# Shaping a minibinder against a DUF1579 protein

The target is a DUF1579 domain-containing protein from Opitutaceae: MTTATSHENSDRAPCADMPSESPGQEHEWLQQFVGEWDLELEIDCGPGRSPMKSRGHERARIFGGFWLESEGRNEDFPYVCRLMLGYDRRQRCYVGTWMDSMSSHLWHYRGTVDATGRILTLETEGPFPPGPDGGLSKFREVTEFKSKDHRVFTSSRWNERGEWQQMVRIDFRRRASA

The starting design is a 77-residue minibinder: MDEEEAIKLFIELYERIIKKMGLPDEYIEQAKEEVKKDPKFALLFIFELYLYYGYIPPEFDEELEKVKDELRKLFKK

This is the structural model for those sequences.
Amino acid sequence: MTTATSHENSDRAPCADMPSESPGQEHEWLQQFVGEWDLELEIDCGPGRSPMKSRGHERARIFGGFWLESEGRNEDFPYVCRLMLGYDRRQRCYVGTWMDSMSSHLWHYRGTVDATGRILTLETEGPFPPGPDGGLSKFREVTEFKSKDHRVFTSSRWNERGEWQQMVRIDFRRRASA
Amino acid sequence: MDEEEAIKLFIELYERIIKKMGLPDEYIEQAKEEVKKDPKFALLFIFELYLYYGYIPPEFDEELEKVKDELRKLFKK
Repeated sequence: MTTATSHENSDRAPCADMPSESPGQEHEWLQQFVGEWDLELEIDCGPGRSPMKSRGHERARIFGGFWLESEGRNEDFPYVCRLMLGYDRRQRCYVGTWMDSMSSHLWHYRGTVDATGRILTLETEGPFPPGPDGGLSKFREVTEFKSKDHRVFTSSRWNERGEWQQMVRIDFRRRASA
Repeated sequence: MDEEEAIKLFIELYERIIKKMGLPDEYIEQAKEEVKKDPKFALLFIFELYLYYGYIPPEFDEELEKVKDELRKLFKK
């Protein structure tokens, strides 16, 4: 015969009151980034000039089910960077951080994936270059998946003319096995 | 061109660019220090100018291309 003690113990485990959130569609969407990628970087050098090109490598994985974690490096000169990207279900947006070996500024991202499920747009602010009156500059960074093995990244700065000015393009191509 | 000559050309060019752009002298001292540790930093500092400022005065274009080419030749396998 069950008593109040039996119902109390069997119905109320500590795990039943713990956070029970599981990764969802938006977290699963980040799986497309997982793997090893070769990067072809093009930096805009101004009107009428050829871009400065370089090569890089990125390794990305899912950390803890909810988060994309990536490590990148340039292969022509000493440069490393790291991205942590997730989806905040309460805020209904992608959120993350980015850092590199050139400064102590921690970049914070917020963004969304479009209706096609192929384009991620992240926005951030930072002090390089300085914005108007010495404040922060605004950046919009767009990733478009062309296929499971090829994505294009661009970074654009909001300029003094009220226009998004593309600064960087990176083609990410999934690394072929040796 | 050997490595010492290429580094000297880079530093002299970078100093003139930084001064022309009105950027802090600290950038020049950082470049001198880091390039001594690893000359590949010279390419990073050129990359950074384009990335962070999106513009370098065009009078430096020929010299920049020459320095970039020499540095890349030195760093190829």

The site combines strand residues of the target, notably I43 and M52, with loops bearing C45, R49, F77, P78, Y79, M102, F128 and P129. The binder lays helix 3 across this largely nonpolar surface, while its helix 4 reaches the target's R49 and M52.

Every structure and outcome here is computed by a model, and none is measured in an assay. Each trial is compared with the reference, the best design so far. Changes always name binder residues.

## Helix 3 on the nonpolar patch

Trial 1. Carrying L44→V/Y52→F/D61→E, the binder is predicted to attach far less firmly. The shorter V44 still meets the target's F77 and M102 but no longer reaches Y79. F52 stays against the target's F128, and E61 keeps the salt bridge to its R49. Lost reach at position 44 is a plausible cause, although the changes cannot be separated.

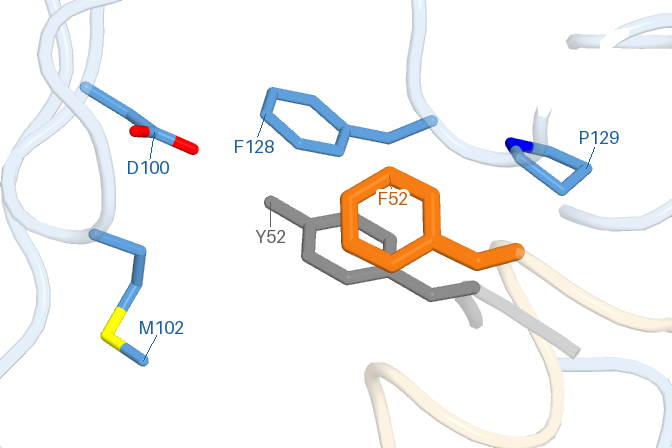
Y52→F near the target's D100, M102, F128 and P129, with the old side chain gray, the new one orange and target residues blue. Here and below, any dashes link polar atoms that lie close in one sampled model; some don't hold up in repeat predictions, and the text doesn't count them.

Trial 2. According to the prediction, the F47→H variant binds better than the reference, and it takes over that role. Histidine lies against the target's I43, M52 and F77, just as phenylalanine does. A smaller, more polar ring may suit this spot, but the contacts themselves do not explain the gain.

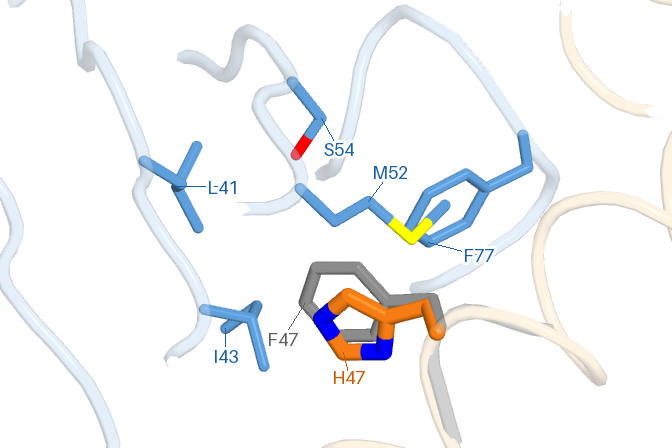
F47→H among the target's L41, I43, M52, S54 and F77.

Trial 3. For the L43→Q/Y50→W variant, predicted affinity falls sharply. Q43 remains on the target's F77, now offering an amide to an aromatic ring. The bulkier W50 keeps the target's C45 but trades its M52 for R49, and the binder's R72 loses a hydrogen bond to the backbone of target K53. Either change could be responsible.

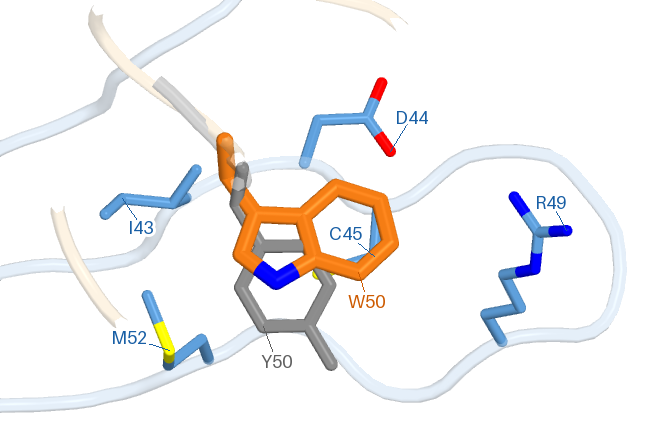
Y50→W beside the target's I43, C45, R49 and M52.

Trial 4. At first pass, Y50→I seems to hurt predicted binding badly. Isoleucine retains the target's C45 and M52 and adds I43, while the binder's K68 comes away from that methionine. A new contact evidently need not mean a better fit; the site may prefer the particular shape of tyrosine.

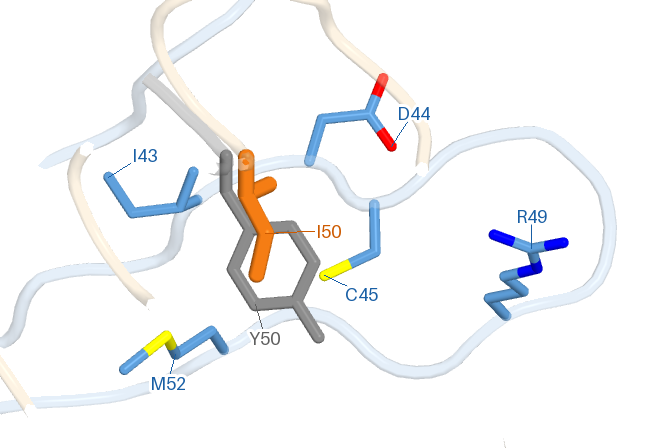
Y50→I beside the target's I43, C45, R49 and M52.

## Helix 4 and the flanks of the patch

Trial 5. Versus the reference, P58→Q is probably an equally good binder in the model, and it is not kept. Proline and glutamine both only graze the target's R49 from helix 4, which suggests that this position bears little load. The binder's L51 also slips off target I43, at no evident cost.

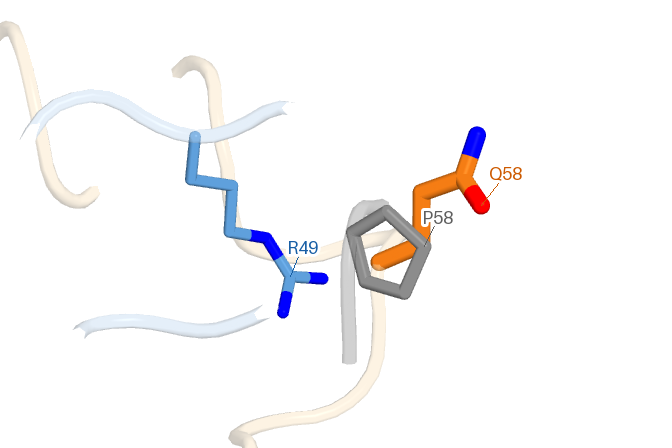
P58→Q near the target's R49.

Trial 6. Variant L43→F/L51→E behaves in the prediction as a severely compromised binder. F43 holds the target's F77 and extends to M52, while position 51 moves from the target's I43 to V168. The hydrogen bond from binder R72 to target K53 disappears. Placing a carboxylate against nonpolar side chains is likely costly, though the larger ring at 43 may share the blame.

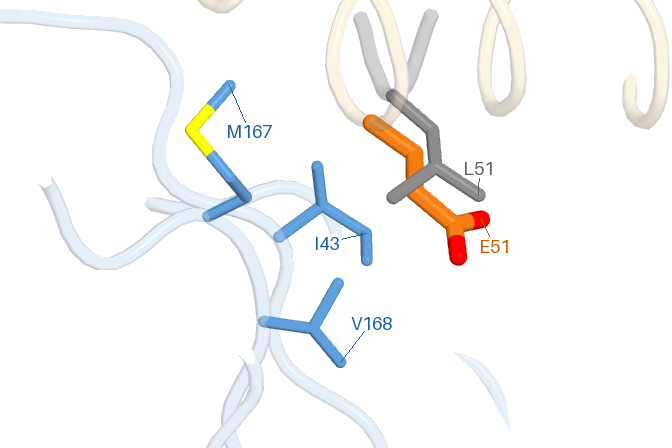
L51→E near the target's I43, M167 and V168.

Trial 7. Carrying I46→F, the binder is expected to hold the target much less firmly. Isoleucine sits snugly against the target's M52, whereas phenylalanine hardly reaches it, and the binder's K68 loses that methionine too. The rigid ring probably cannot occupy the space that the compact, branched side chain fills.

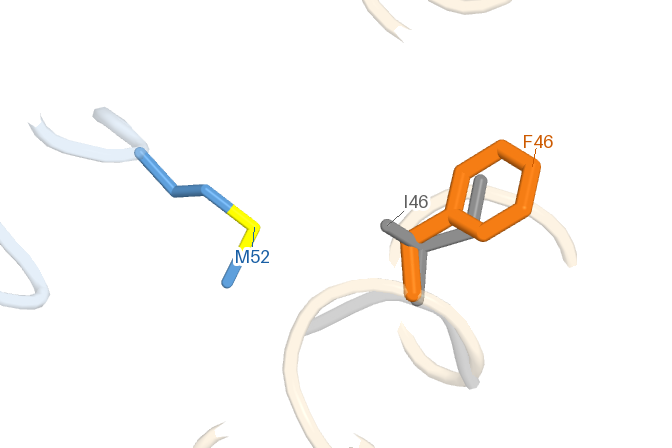
I46→F next to the target's M52.

Trial 8. According to the prediction, L44→R/I46→K/Y55→E binds far worse than the reference. The model cannot place this variant reliably, so there are no new contacts to read. In the reference, L44 covers the target's F77 and M102, I46 meets its M52, and Y55 has no consistent partner. Putting charges into these nonpolar contacts is the likeliest problem, though no change is isolated.

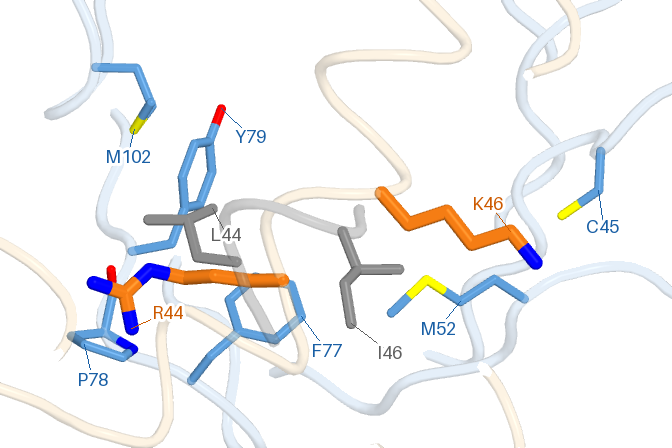
L44→R/I46→K laid onto the earlier design's pose, with the target's C45, M52, F77, P78, Y79 and M102.

Trial 9. For L51→G/P57→A/K77→F, computed affinity drops steeply. Glycine gives up most of the contact with target I43, and A57 merely brushes target R49. The binder's last residue, previously free, now lies as a phenylalanine against the target's D76, F77 and P78.

The whole pose shifts. Binder K40 and F41 leave target P78 and binder L44 leaves target F77, while new contacts form, including a hydrogen bond from binder Y52 to target D100. These apparently do not repay the loss of the original seating.

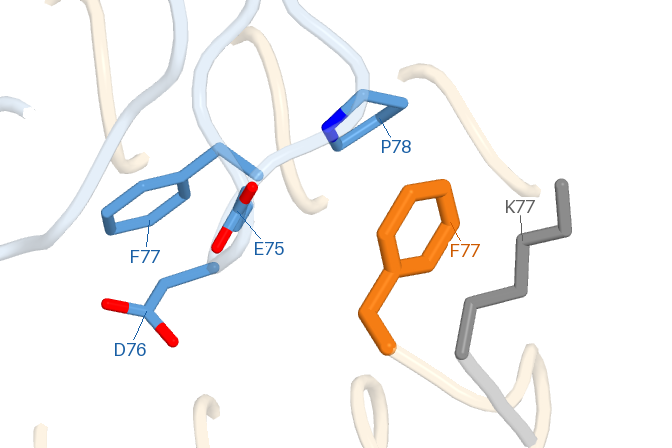
K77→F near the target's E75, D76, F77 and P78, with the old binder laid onto the new pose.

## Toward the ends of helix 3

Trial 10. Taken alone, Y50→W seems to hurt predicted binding. Tryptophan keeps the target's C45 and M52 and adds R49, but the binder's K68 parts from that methionine. As with isoleucine, the fit seems poorer than tyrosine's. The loss is milder than in trial 3, suggesting that L43→Q adds a cost of its own there.

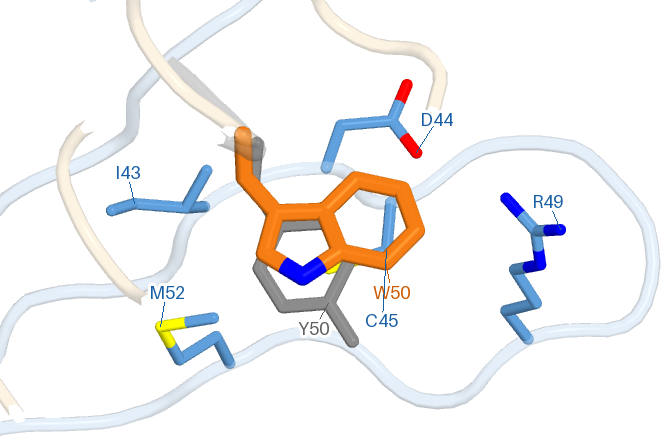
Y50→W with the target's I43, C45, R49 and M52.

Trial 11. Versus the reference, Y52→M is predicted to be about as good a binder, so the reference stands. Methionine rests on the target's F128 as tyrosine does. This contact appears to need neither a ring nor a hydroxyl, which makes Y52→F a less likely culprit in trial 1.

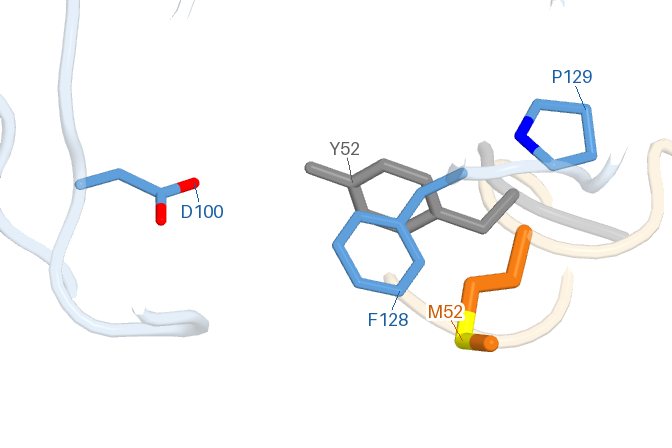
Y52→M near the target's D100, F128 and P129.

Trial 12. Variant L43→S behaves as a weaker binder in the model. Serine still touches the target's F77, but offers much less nonpolar surface than leucine. Farther away, binder D61 fits less closely against target R49, and R72 loses its hydrogen bond to target K53. That bond also vanishes in the variants with Q43 and F43, so leucine may help seat the helices.

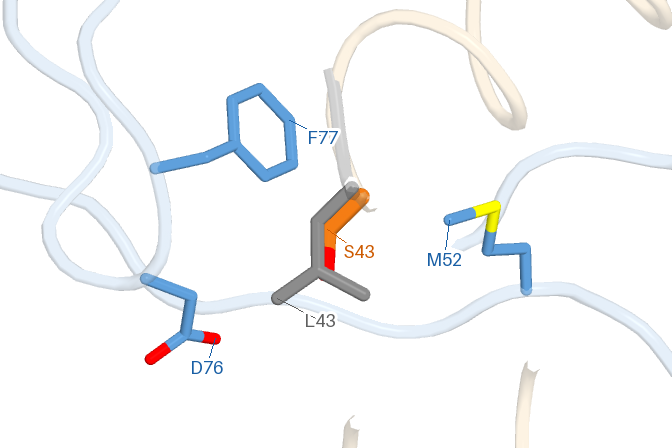
L43→S near the target's M52, D76 and F77.

## The R49 loop and the rim

Trial 13. Carrying P58→D, the binder is predicted to attach with about equal firmness, and the change is not adopted. Aspartate turns a glancing contact with the target's R49 into a salt bridge, and binder F45 gains target M102. The bridge may add little because it is exposed to water and binder D61 already pairs with that arginine.

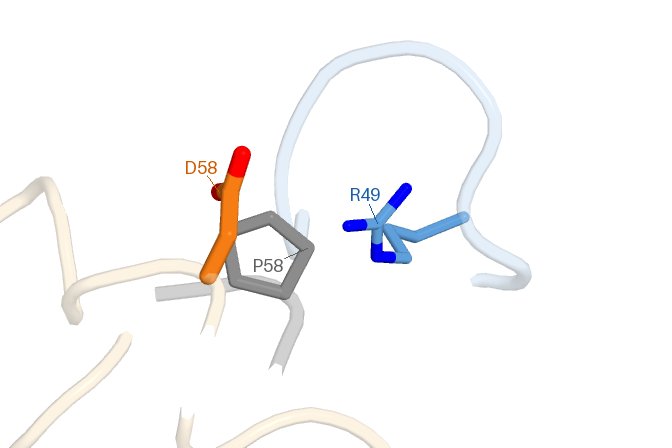
P58→D near the target's R49.

Trial 14. According to the prediction, Y52→V/I56→V/E65→H binds better, and it becomes the reference. V52 only skims the target's F128, P129 and P130, while V56 makes a backbone hydrogen bond to target R49. Where E65 has no steady partner, H65 lies against the target's S50 and M52 and hydrogen-bonds to the S50 backbone.

The binder's R72 swaps its bond to target K53 for a salt bridge with D76, also nearing the like-charged R55. Histidine's new foothold is an attractive explanation, but the credit belongs to the set.

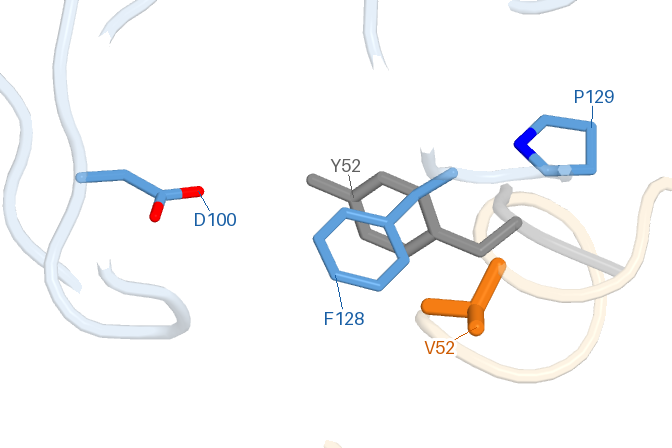
Y52→V near the target's D100, F128 and P129.

Trial 15. For D61→N, predicted affinity falls a long way, and the model no longer settles on a trustworthy pose. Asparagine is almost the size of aspartate but lacks the charge for a salt bridge with the target's R49. That pairing thus looks like an anchor, although keeping it, as E61 does in trial 1, is no guarantee.

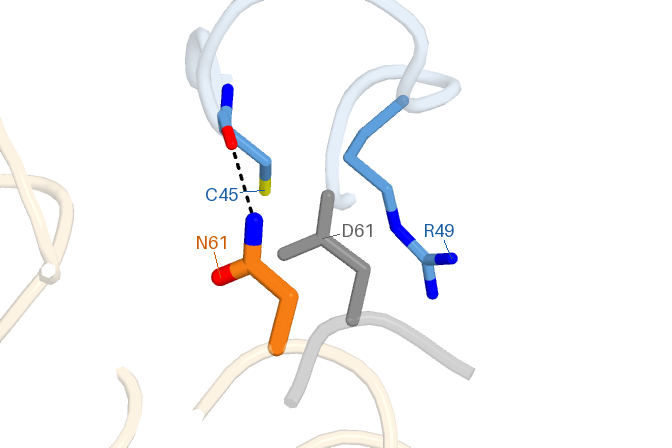
D61→N near the target's C45 and R49.

Trial 16. On its own, K40→R seems neutral for predicted binding and is not carried forward. Lysine lies along the target's P78; arginine does too and also reaches F77, while binder L43 picks up target D76. Either long, basic side chain appears adequate at this edge.

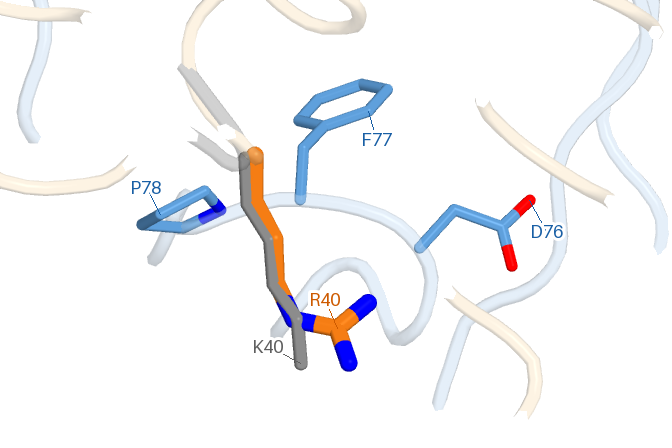
K40→R beside the target's D76, F77 and P78.

Trial 17. Versus the reference, V52→M/K68→D is probably the stronger binder in the model, and it becomes the new reference. The binder's M52 restores close contact with target F128, and D68 touches the target's M52 as lysine does.

Binder K40, D61 and H65 gain packing against target F77, R49 and C45, respectively. Binder R72 moves away from target R55, and V56 loses its hydrogen bond. Better cover of F128, an acid near the binder's own R72, or both could account for the gain.

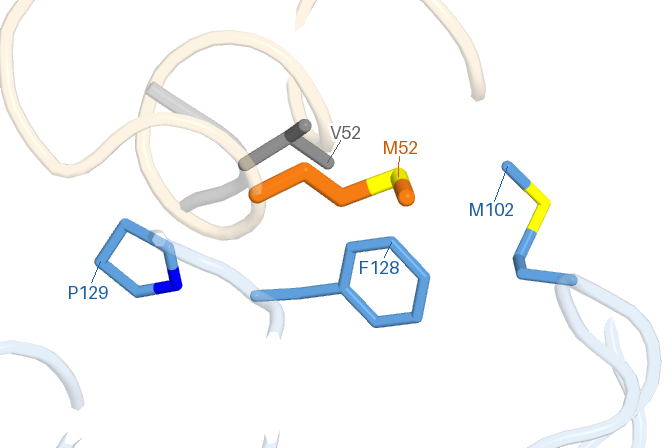
V52→M near the target's M102, F128 and P129.

Trial 18. Variant D38→G/Y50→F/P58→R behaves as a much poorer binder in the prediction. G38 gives up a faint contact with target P78. F50 keeps the target's I43, C45 and M52, though binder H65 loses C45. R58 hydrogen-bonds to the backbone of target P47 but brings positive charge against R49. Repulsion, the missing tyrosine hydroxyl and a more flexible loop are all possible causes.

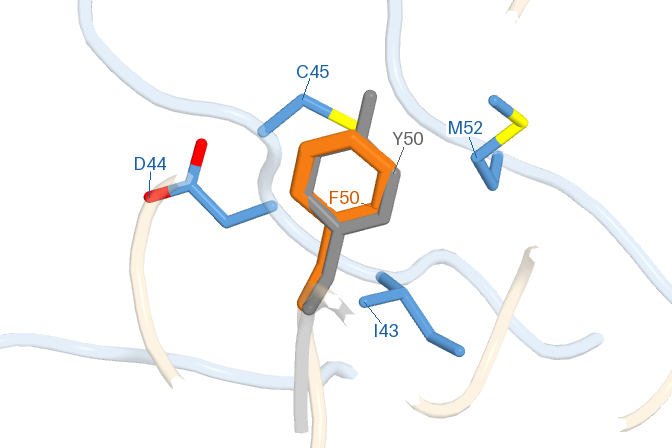
Y50→F beside the target's I43, D44, C45 and M52.

## The interface as a whole

The best design comes from trial 17. It differs from the start by F47→H/Y52→M/I56→V/E65→H/K68→D and is predicted to bind far better, with a confidently modelled interface.

Its sequence is: MDEEEAIKLFIELYERIIKKMGLPDEYIEQAKEEVKKDPKFALLFIHELYLMYGYVPPEFDEELHKVDDELRKLFKK

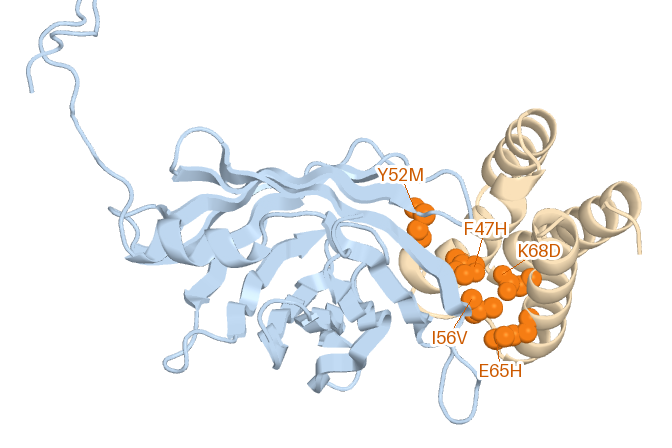
The final complex, with the target pale blue, the binder pale orange and side chains that differ from the start as orange spheres.

The predictions favor a closely fitted, mostly nonpolar helix 3. That means leucines at 43 and 44 over the target's F77, isoleucine at 46 on its M52, tyrosine at 50 by its C45, and leucine at 51 by its I43 and V168. Histidine is preferred to phenylalanine at 47. Position 52 is more forgiving, with methionine serving well against target F128, and position 40 accepts lysine or arginine.

On helix 4, they favor aspartate at 61 to pair with the target's R49. H65 against the target's S50 and D68 by its M52 belong to the best combination, though neither is tested alone. Position 58 tolerates glutamine or aspartate.

The predictions argue against extra bulk at 46, replacing Y50, serine at 43 and neutralizing D61. Less certainly, since these changes come in groups, they also disfavor charges at 44, 46 or 51, shorter side chains at 44 or 51, and positive charge beside the target's R49.